Client: How can a binder grip a helical surface where greasy side chains sit among lysines and a glutamate? It has to cover the hydrophobic parts without burying charges that lack a partner. The target is 50S ribosomal protein L6 from Candidatus Brocadiales, and the binder is a nanobody.

Target: MNKFIDPKLYGLPPSTKLTQASTNQFEIIIQRKSRIIMKDGEGILAKANKIKHHVPGAKVSLKTSAPVCSKTKVFLEGYGIRVSVHC

Starting nanobody: EVQLVESGGGLVQPGGSLRLSCAASGFVSSIVGTGWFRQAPGQEREFVALIVIKFGTTDYEDSAKGRFTISRDNAKNTVYLQMNSLKPEDTGVYFCAAWTLDGRTPKLNEYWGQGTQVTVSS

The predicted pose of the binder on its target:
């Protein structure tokens, strides 16, 4: 598990769980029971875009314990945000 | 501006196999994902399987796991659903869906084929 980093460095809310695997690779961590739906996907994309603003060329992924709606998975991965469910 | 044509449906006995095909044409370079849904009489369309093109990610509804496999032939813009160990409960019209991203707004556009009938009975 990568070390948590300060989300405020990337213009993200302080509650954002953010890790960095390398100079260009970031993970947004969401641990919850409720399903990730399309509205959540839009928010995750917005956070990923803020990271890419600070680090051009960054690869951002979602790591979550929640189930993810099929269309939300297509949406996020279509924008290049890989989705990993359960660790 | 994306067209989808399903094929490969038919009548099979329980325990049999079928391979469905979904051929895409039109503005196919914009497709980011393809999936299969099924509709039994009097029921809503139910998710069966999907594949996301960029990462090759697949997802299946619970009853399909271990029996169905979705795959893609990149050269032919065709997605397949290999259905094994078919049961009468699998009977229905199988629809192919494709999703594209709008380049101006973060949303999915959704396209459907006309469907192919799968009937599993003795």
């Amino acid at each position: 598990m990568n070390k948590f980093i300060d989300p405020k460095l990337y213009g993200l809310p302080p509650s954002t769980k953010l890790t960095q695997a390398s100079t260009n690779q970031f993970e947004i961590i969401i641990q919850r029971k409720s399903r990730i739906i399309m509205k959540d996907g839009e928010g995750i994309l917005a956070k990923a875009n803020k990271i890419k603003h600070h680090v051009p060329g960054a690869k951002v992924s979602l790591k979550t314990s929640a189930p993810v709606c099929s269309k939300t998975k297509v949406f996020l991965e279509g924008y290049g945000i890989r989705v990993s469910v359960h660790c | 501006e994306v067209q989808l044509v399903e094929s490969g449906g038919g009548l099979v006995q329980p325990g049999g196999s079928l391979r469905l095909s979904c051929a895409a044409s039109g503005f196919v370079s914009s497709i980011v994902g393809t999936g299969w849904f099924r509709q039994a009489p009097g029921q809503e369309r139910e998710f069966v399987a999907l594949i996301v093109i960029k990462f090759g990610t697949t997802d299946y509804e619970d009853s399909a796991k271990g029996r169905f496999t979705i795959s893609r032939d990149n050269a032919k813009n065709t997605v397949y659903l290999q259905m094994n160990s078919l049961k009468p409960e699998d009977t229905g019209v199988y629809f192919c869906a494709a999703w594209t991203l709008d380049g101006r707004t973060p949303k999915l556009n959704e396209y459907w084929g006309q469907g192919t009938q799968v009937t599993v009975s003795s």

Consultant: The site combines target Val74, Phe75 and Tyr79 with charged Lys71, Lys73 and Glu77. Numbering is sequential along each chain, with no antibody scheme. Structures and outcomes alike come from comparing computed models, not from measurement. Every edit is on the binder, and each variant is judged against the parent sequence, the best design so far.

Client: What does Lys54Arg/Phe55Tyr/Pro106Asn do? In CDR2, Lys54 touches target Gly80, and Phe55 covers target Glu77, Gly80 and Arg82. In CDR3, Pro106 meets target Phe75 and Tyr79.

Consultant: Predicted binding is much weaker. Arg54 and Tyr55 keep those contacts, and Tyr55 adds a hydrogen bond to the target backbone. Asn106 hydrogen-bonds to target Tyr79 but leaves Phe75. Polar bonds may not repay lost hydrophobic contact, though no edit is isolated.

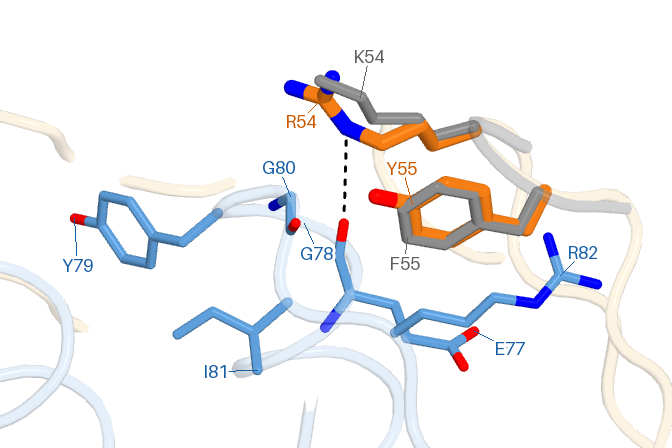
Phe55Tyr and Lys54Arg near target Glu77, Gly80 and Arg82, with old side chains gray, new ones orange and target residues blue. Throughout, dashed lines are the polar contacts of just the one model drawn; the text counts only contacts that most of the models share.

Client: And Thr57Ser? This CDR2 threonine rests against target Glu77 and hydrogen-bonds to it.

Consultant: Computed binding is essentially unchanged, and the parent sequence stays. Serine keeps the bond, so the methyl group seems dispensable. Target Lys73 trades its salt bridge with binder Asp59 for a bond to the backbone of binder Thr58.

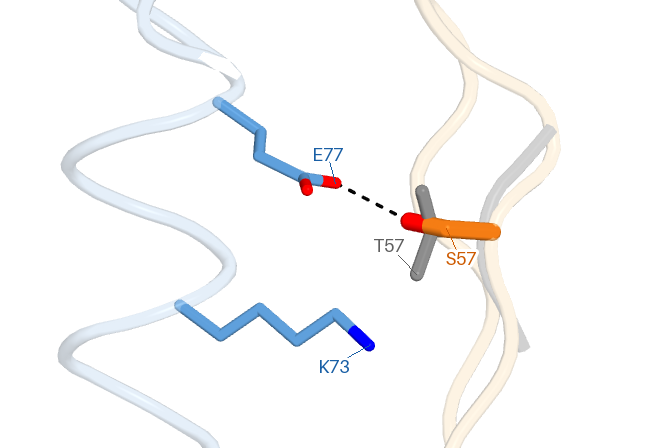
Thr57Ser beside target Lys73 and Glu77.

Client: What about Phe55Ile, replacing the ring over target Glu77, Gly80 and Arg82?

Consultant: It is far less likely to bind, by the model, and no reliable pose emerges. A short, branched side chain probably cannot cover that stretch as a flat ring does.

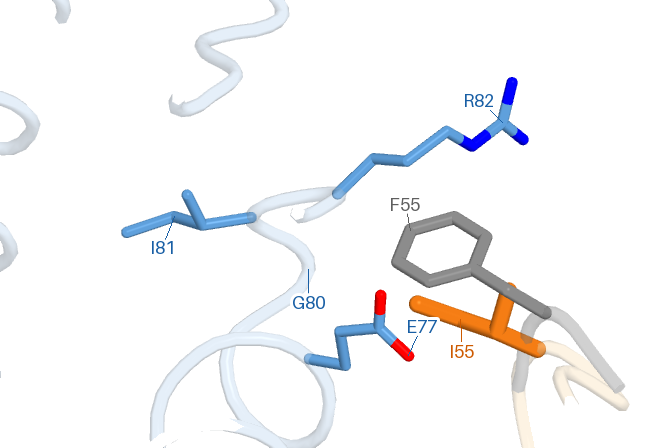
Phe55Ile with target Glu77, Gly80, Ile81 and Arg82.

Client: Gly33 in CDR1 only grazes target Val74. How does Gly33Phe fare?

Consultant: It underperforms badly in silico, with no dependable placement on the target. There may be no room for a ring.

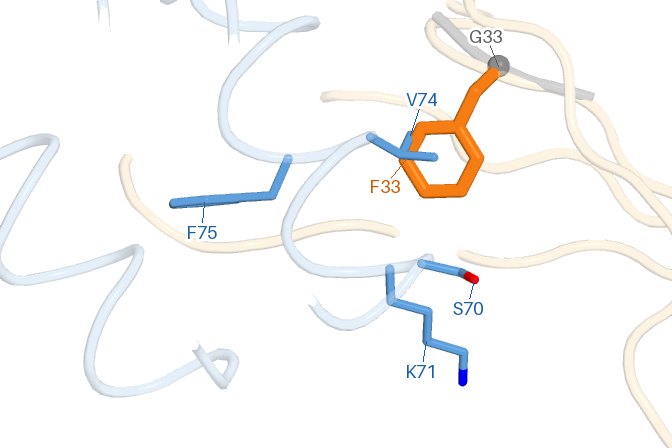
Gly33Phe laid onto the earlier design's pose, near target Ser70, Lys71, Val74 and Phe75.

Client: Consider Leu50Tyr/Leu101Ile/Glu110Ala. Leu50 in CDR2 touches target Ser70 and Val74. In CDR3, Leu101 meets target Gly78 and Tyr79, while Glu110 forms a salt bridge with target Lys71.

Consultant: Computed binding goes down sharply, and the pose is uncertain. Crowding by tyrosine or loss of the charge pair could be responsible, but the edits cannot be separated.

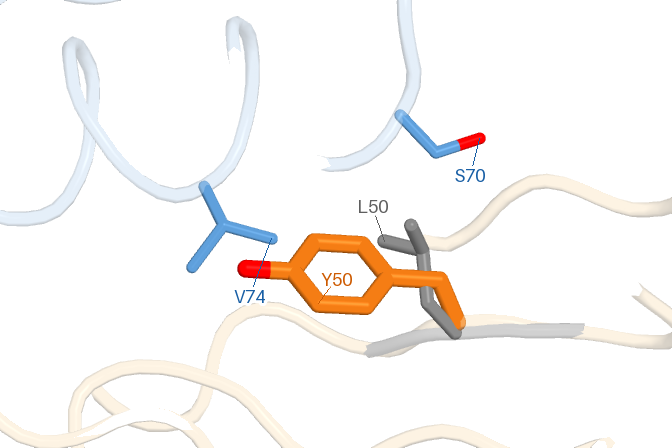
Leu50Tyr laid onto the earlier design's pose, beside target Ser70 and Val74.

Client: And Phe55Trp/Asp59Gly/Leu108Ile? Phe55 lies over target Glu77, Gly80 and Arg82, Asp59 pairs with target Lys73, and CDR3's Leu108 contacts target Lys71, Val74 and Phe75.

Consultant: Predicted binding is weaker. Trp55 and Ile108 retain their neighbours, and Ile108 also reaches target Met38. However, the salt bridge disappears and binder Val32, Leu50 and Val52 each lose a contact, suggesting a poorer overall fit.

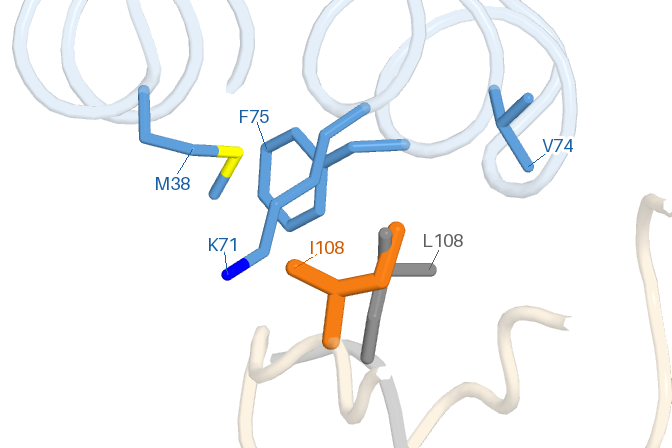
Leu108Ile among target Met38, Lys71, Val74 and Phe75.

Client: What happens with Leu101Phe, where leucine leans on target Gly78 and Tyr79?

Consultant: The variant is much less likely to bind, by the model. Phenylalanine touches the same residues, so the contacts do not explain the drop.

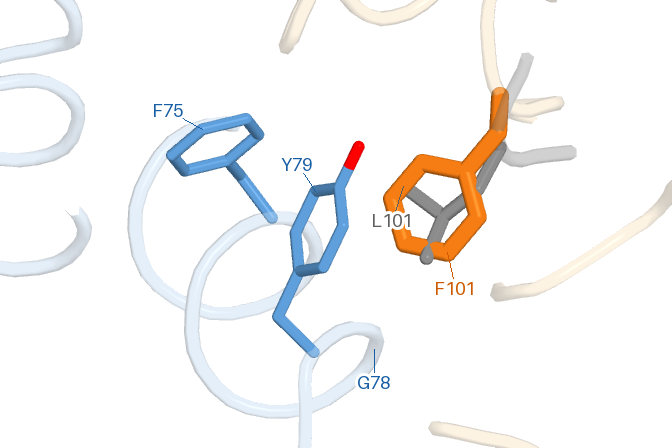
Leu101Phe near target Phe75, Gly78 and Tyr79.

Client: How about Phe55Ser/Thr57Ser/Leu108Met? Phe55 and Thr57 share target Glu77, and Leu108 sits on target Lys71, Val74 and Phe75.

Consultant: Computed binding goes far down. Met108 keeps leucine's partners, while Ser55 and Ser57 hydrogen-bond to target Glu77 and Lys73, respectively. Losing the ring's broad contact is a plausible cause.

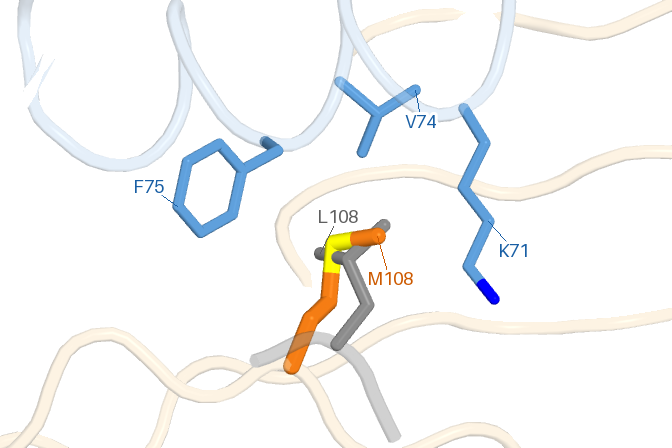
Leu108Met against target Lys71, Val74 and Phe75.

Client: Phe55Ile/Leu101Tyr/Glu110Asp changes that same ring, the leucine on target Gly78 and Tyr79, and the partner of target Lys71. What follows?

Consultant: It greatly underperforms in silico and finds no convincing pose. Phe55Ile does that alone, so this says little about the other edits.

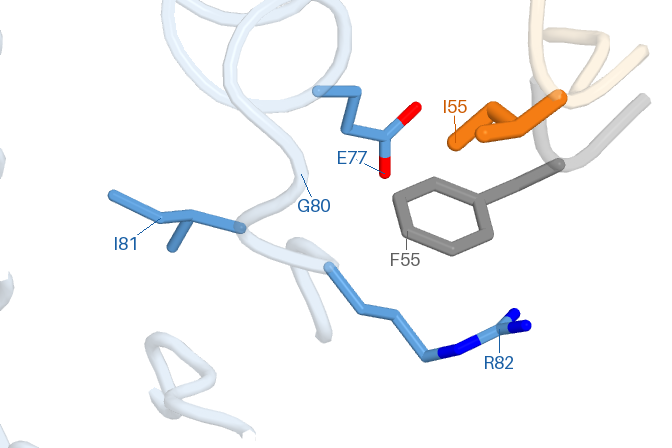
Phe55Ile near target Glu77, Gly80 and Arg82.

Client: What about Leu101Ile alone, again at target Gly78 and Tyr79?

Consultant: Predicted binding is stronger, and this becomes the parent sequence. Isoleucine keeps both contacts. The backbones of binder Asp102 and Lys107 now hydrogen-bond to target Tyr79, and binder Pro106 reaches target Leu45. Branching nearer the backbone may settle CDR3 into a better shape, a benefit hidden in the earlier combination.

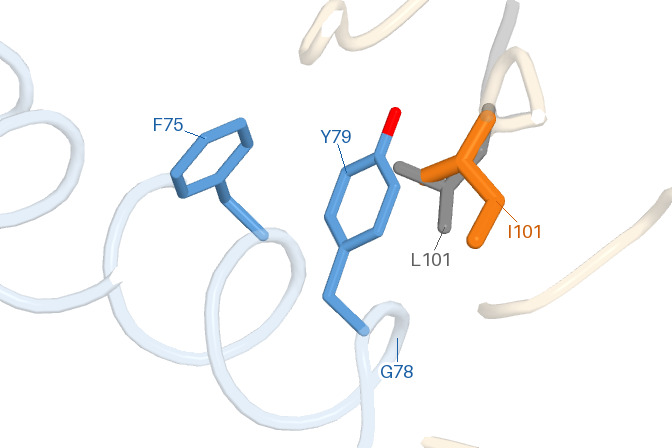
Leu101Ile beside target Phe75, Gly78 and Tyr79.

Client: And Val32Ile/Ile101Leu/Pro106Val? Val32 in CDR1 touches target Gly78, Ile101 target Gly78 and Tyr79, and Pro106 target Leu45 and Phe75.

Consultant: Computed binding goes down steeply. Ile32 adds target Val74, but Val106 misses target Leu45, and both new backbone bonds vanish. Removing proline and isoleucine together may loosen the loop.

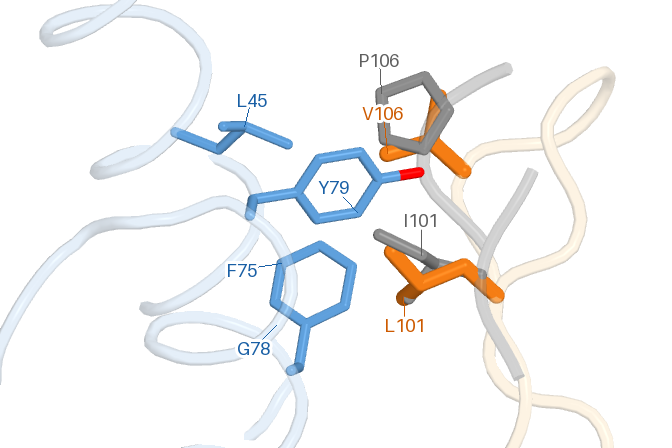
Pro106Val and Ile101Leu with target Leu45, Phe75, Gly78 and Tyr79.

Client: What of Val28Thr/Ile101Leu? Val28 in CDR1 has no lasting target contact, while Ile101 meets target Gly78 and Tyr79.

Consultant: It underperforms in silico. Thr28 makes no stable contact either, and binder Lys107 loses its bond to target Tyr79, so the return to leucine is the likelier cause.

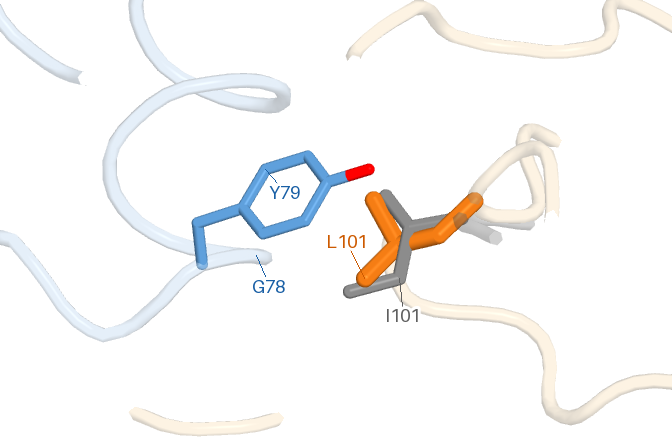
Ile101Leu at target Gly78 and Tyr79.

Client: How does Thr57Ser/Trp99Phe do? Thr57 bonds to target Glu77, and Trp99 in CDR3 rests on target Val74.

Consultant: It is more likely to bind, by the model, and both edits carry forward. Ser57 keeps its bond, Phe99 touches target Lys71 as well as Val74, and binder framework residue Phe37 also meets that lysine. Since Thr57Ser alone is neutral in the starting design, the smaller ring probably helps by allowing a closer fit.

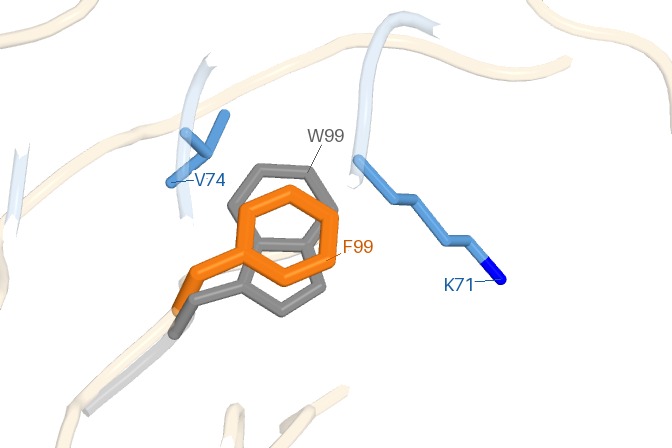
Trp99Phe beside target Lys71 and Val74.

Client: And Val32Ile/Ile101Leu, where both old residues touch target Gly78?

Consultant: Predicted binding is weaker. Ile32 gains target Val74, but CDR3 loses target Leu45 and two backbone bonds to target Tyr79. That again suggests isoleucine at 101 organizes the loop.

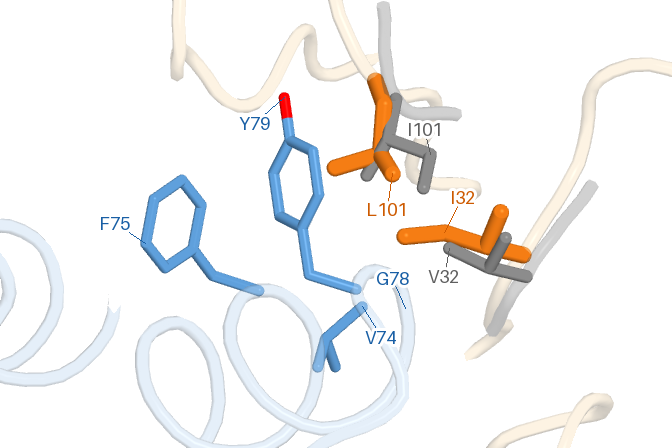
Ile101Leu and Val32Ile near target Val74, Phe75, Gly78 and Tyr79.

Client: Take Lys54Ala/Ile101Leu/Pro106Val. Lys54 touches target Gly80, while the other two cover target Gly78, Tyr79, Leu45 and Phe75.

Consultant: This underperforms heavily in silico. The binder shifts, Ala54 just brushes target Glu77, and Val106 lies on target Lys71, Val74 and Phe75. Binder Phe37, Phe47 and Phe99 each lose a contact, perhaps because a reshaped CDR3 seats the nanobody differently.

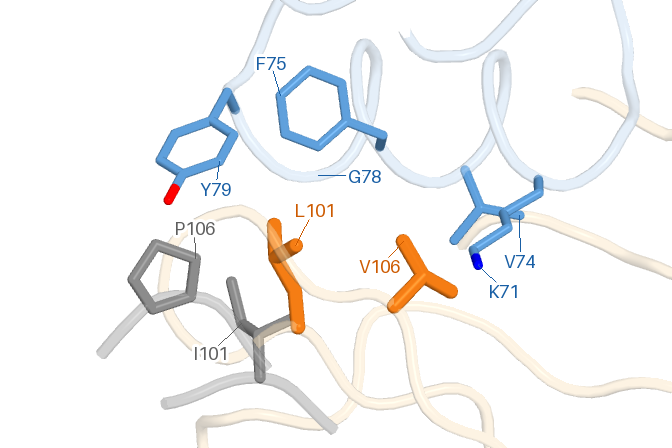
Pro106Val and Ile101Leu near target Lys71, Val74, Phe75 and Tyr79, with the old binder laid onto the new pose.

Client: What about Lys54Gln/Gly56Asp/Gly103Arg? Lys54 meets target Gly80, and neither glycine, in CDR2 or CDR3, steadily touches the target.

Consultant: Computed binding goes up, and all three edits join the parent sequence. Gln54 lies against target Glu77, whereas Asp56 and Arg103 make no persistent contact. Replacing glycines might stiffen the loops, or a less positive CDR2 might suit target Arg82, but the contacts do not settle it.

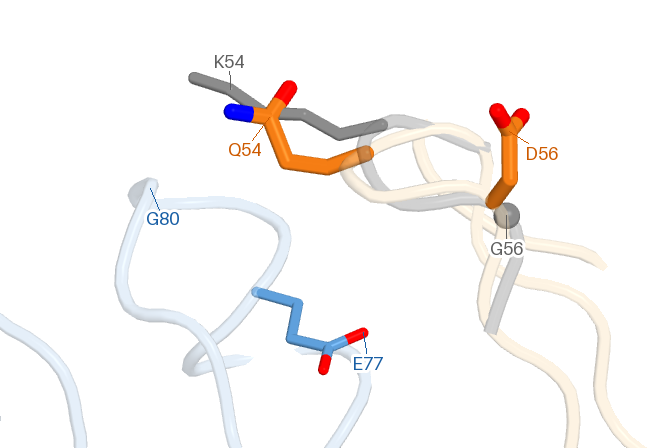
Lys54Gln and Gly56Asp near target Glu77 and Gly80.

Client: And Lys107Arg/Leu108Thr? The backbone of Lys107 bonds to target Tyr79, and Leu108 now contacts target Met38, Lys71, Val74 and Phe75.

Consultant: Predicted binding is far weaker. Arg107 preserves the bond, but Thr108 retains only target Phe75. Threonine is probably too small and polar for this patch.

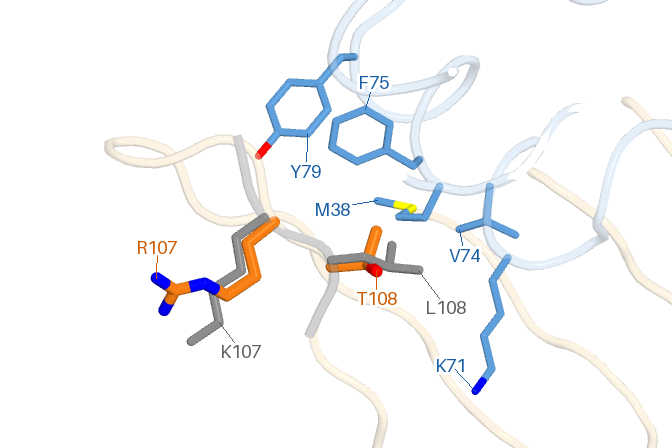
Leu108Thr and Lys107Arg with target Met38, Lys71, Val74, Phe75 and Tyr79.

Client: How does Val32Ile/Phe55Glu fare? Val32 touches target Gly78, and Phe55 spans target Glu77, Gly80, Ile81 and Arg82.

Consultant: By the model, it is much less likely to bind. Ile32 moves to target Val74, Glu55 hardly reaches the target, and binder Val52, Gln54 and Ser57 lose contacts. Removing the ring and placing a negative charge near target Glu77 probably both hurt.

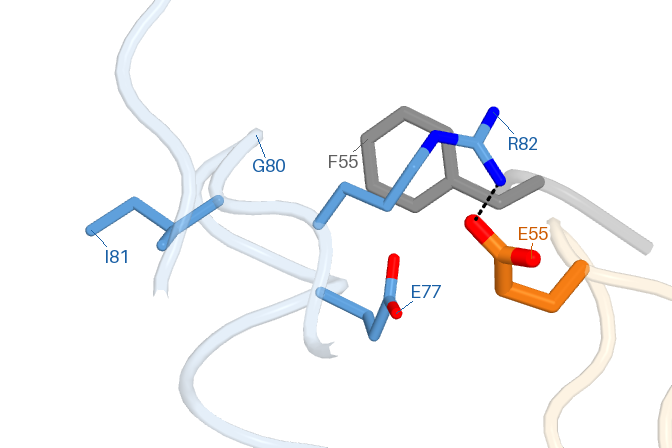
Phe55Glu near target Glu77, Gly80, Ile81 and Arg82.

Client: Which design is best overall?

Consultant: The one carrying Lys54Gln/Gly56Asp/Thr57Ser/Trp99Phe/Leu101Ile/Gly103Arg. It far outperforms the starting nanobody in silico, with a confidently predicted interface.

Its sequence: EVQLVESGGGLVQPGGSLRLSCAASGFVSSIVGTGWFRQAPGQEREFVALIVIQFDSTDYEDSAKGRFTISRDNAKNTVYLQMNSLKPEDTGVYFCAAFTIDRRTPKLNEYWGQGTQVTVSS

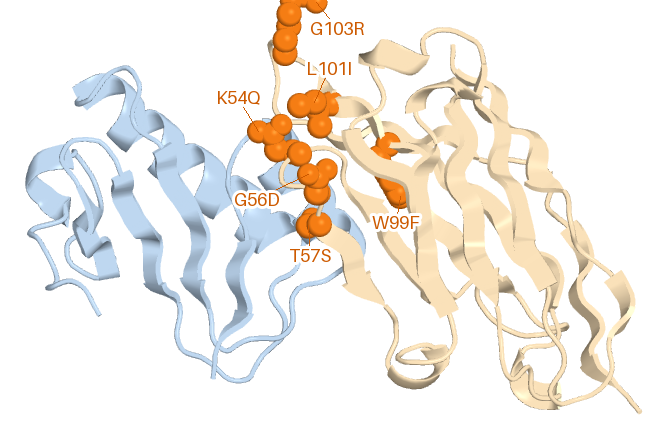
The whole final complex, with the target pale blue, the binder pale orange and side chains that differ from the start as orange spheres.

Client: So what does this target want from a binder?

Consultant: The predictions favor closely fitted hydrophobic side chains over target Val74, Phe75 and Tyr79. On the binder, that means phenylalanine at 99, isoleucine at 101, proline at 106 and leucine at 108, with the CDR3 backbone hydrogen-bonding to target Tyr79. They also favor binder Phe55 across the helix end and adjoining loop, and polar partners for the charges: Ser57 for target Glu77 and Glu110 for target Lys71.

They disfavor phenylalanine at binder positions 33 and 101, and losing the ring at 55. Replacing Pro106 or making 108 small and polar also looks costly, though that evidence comes only from combined edits.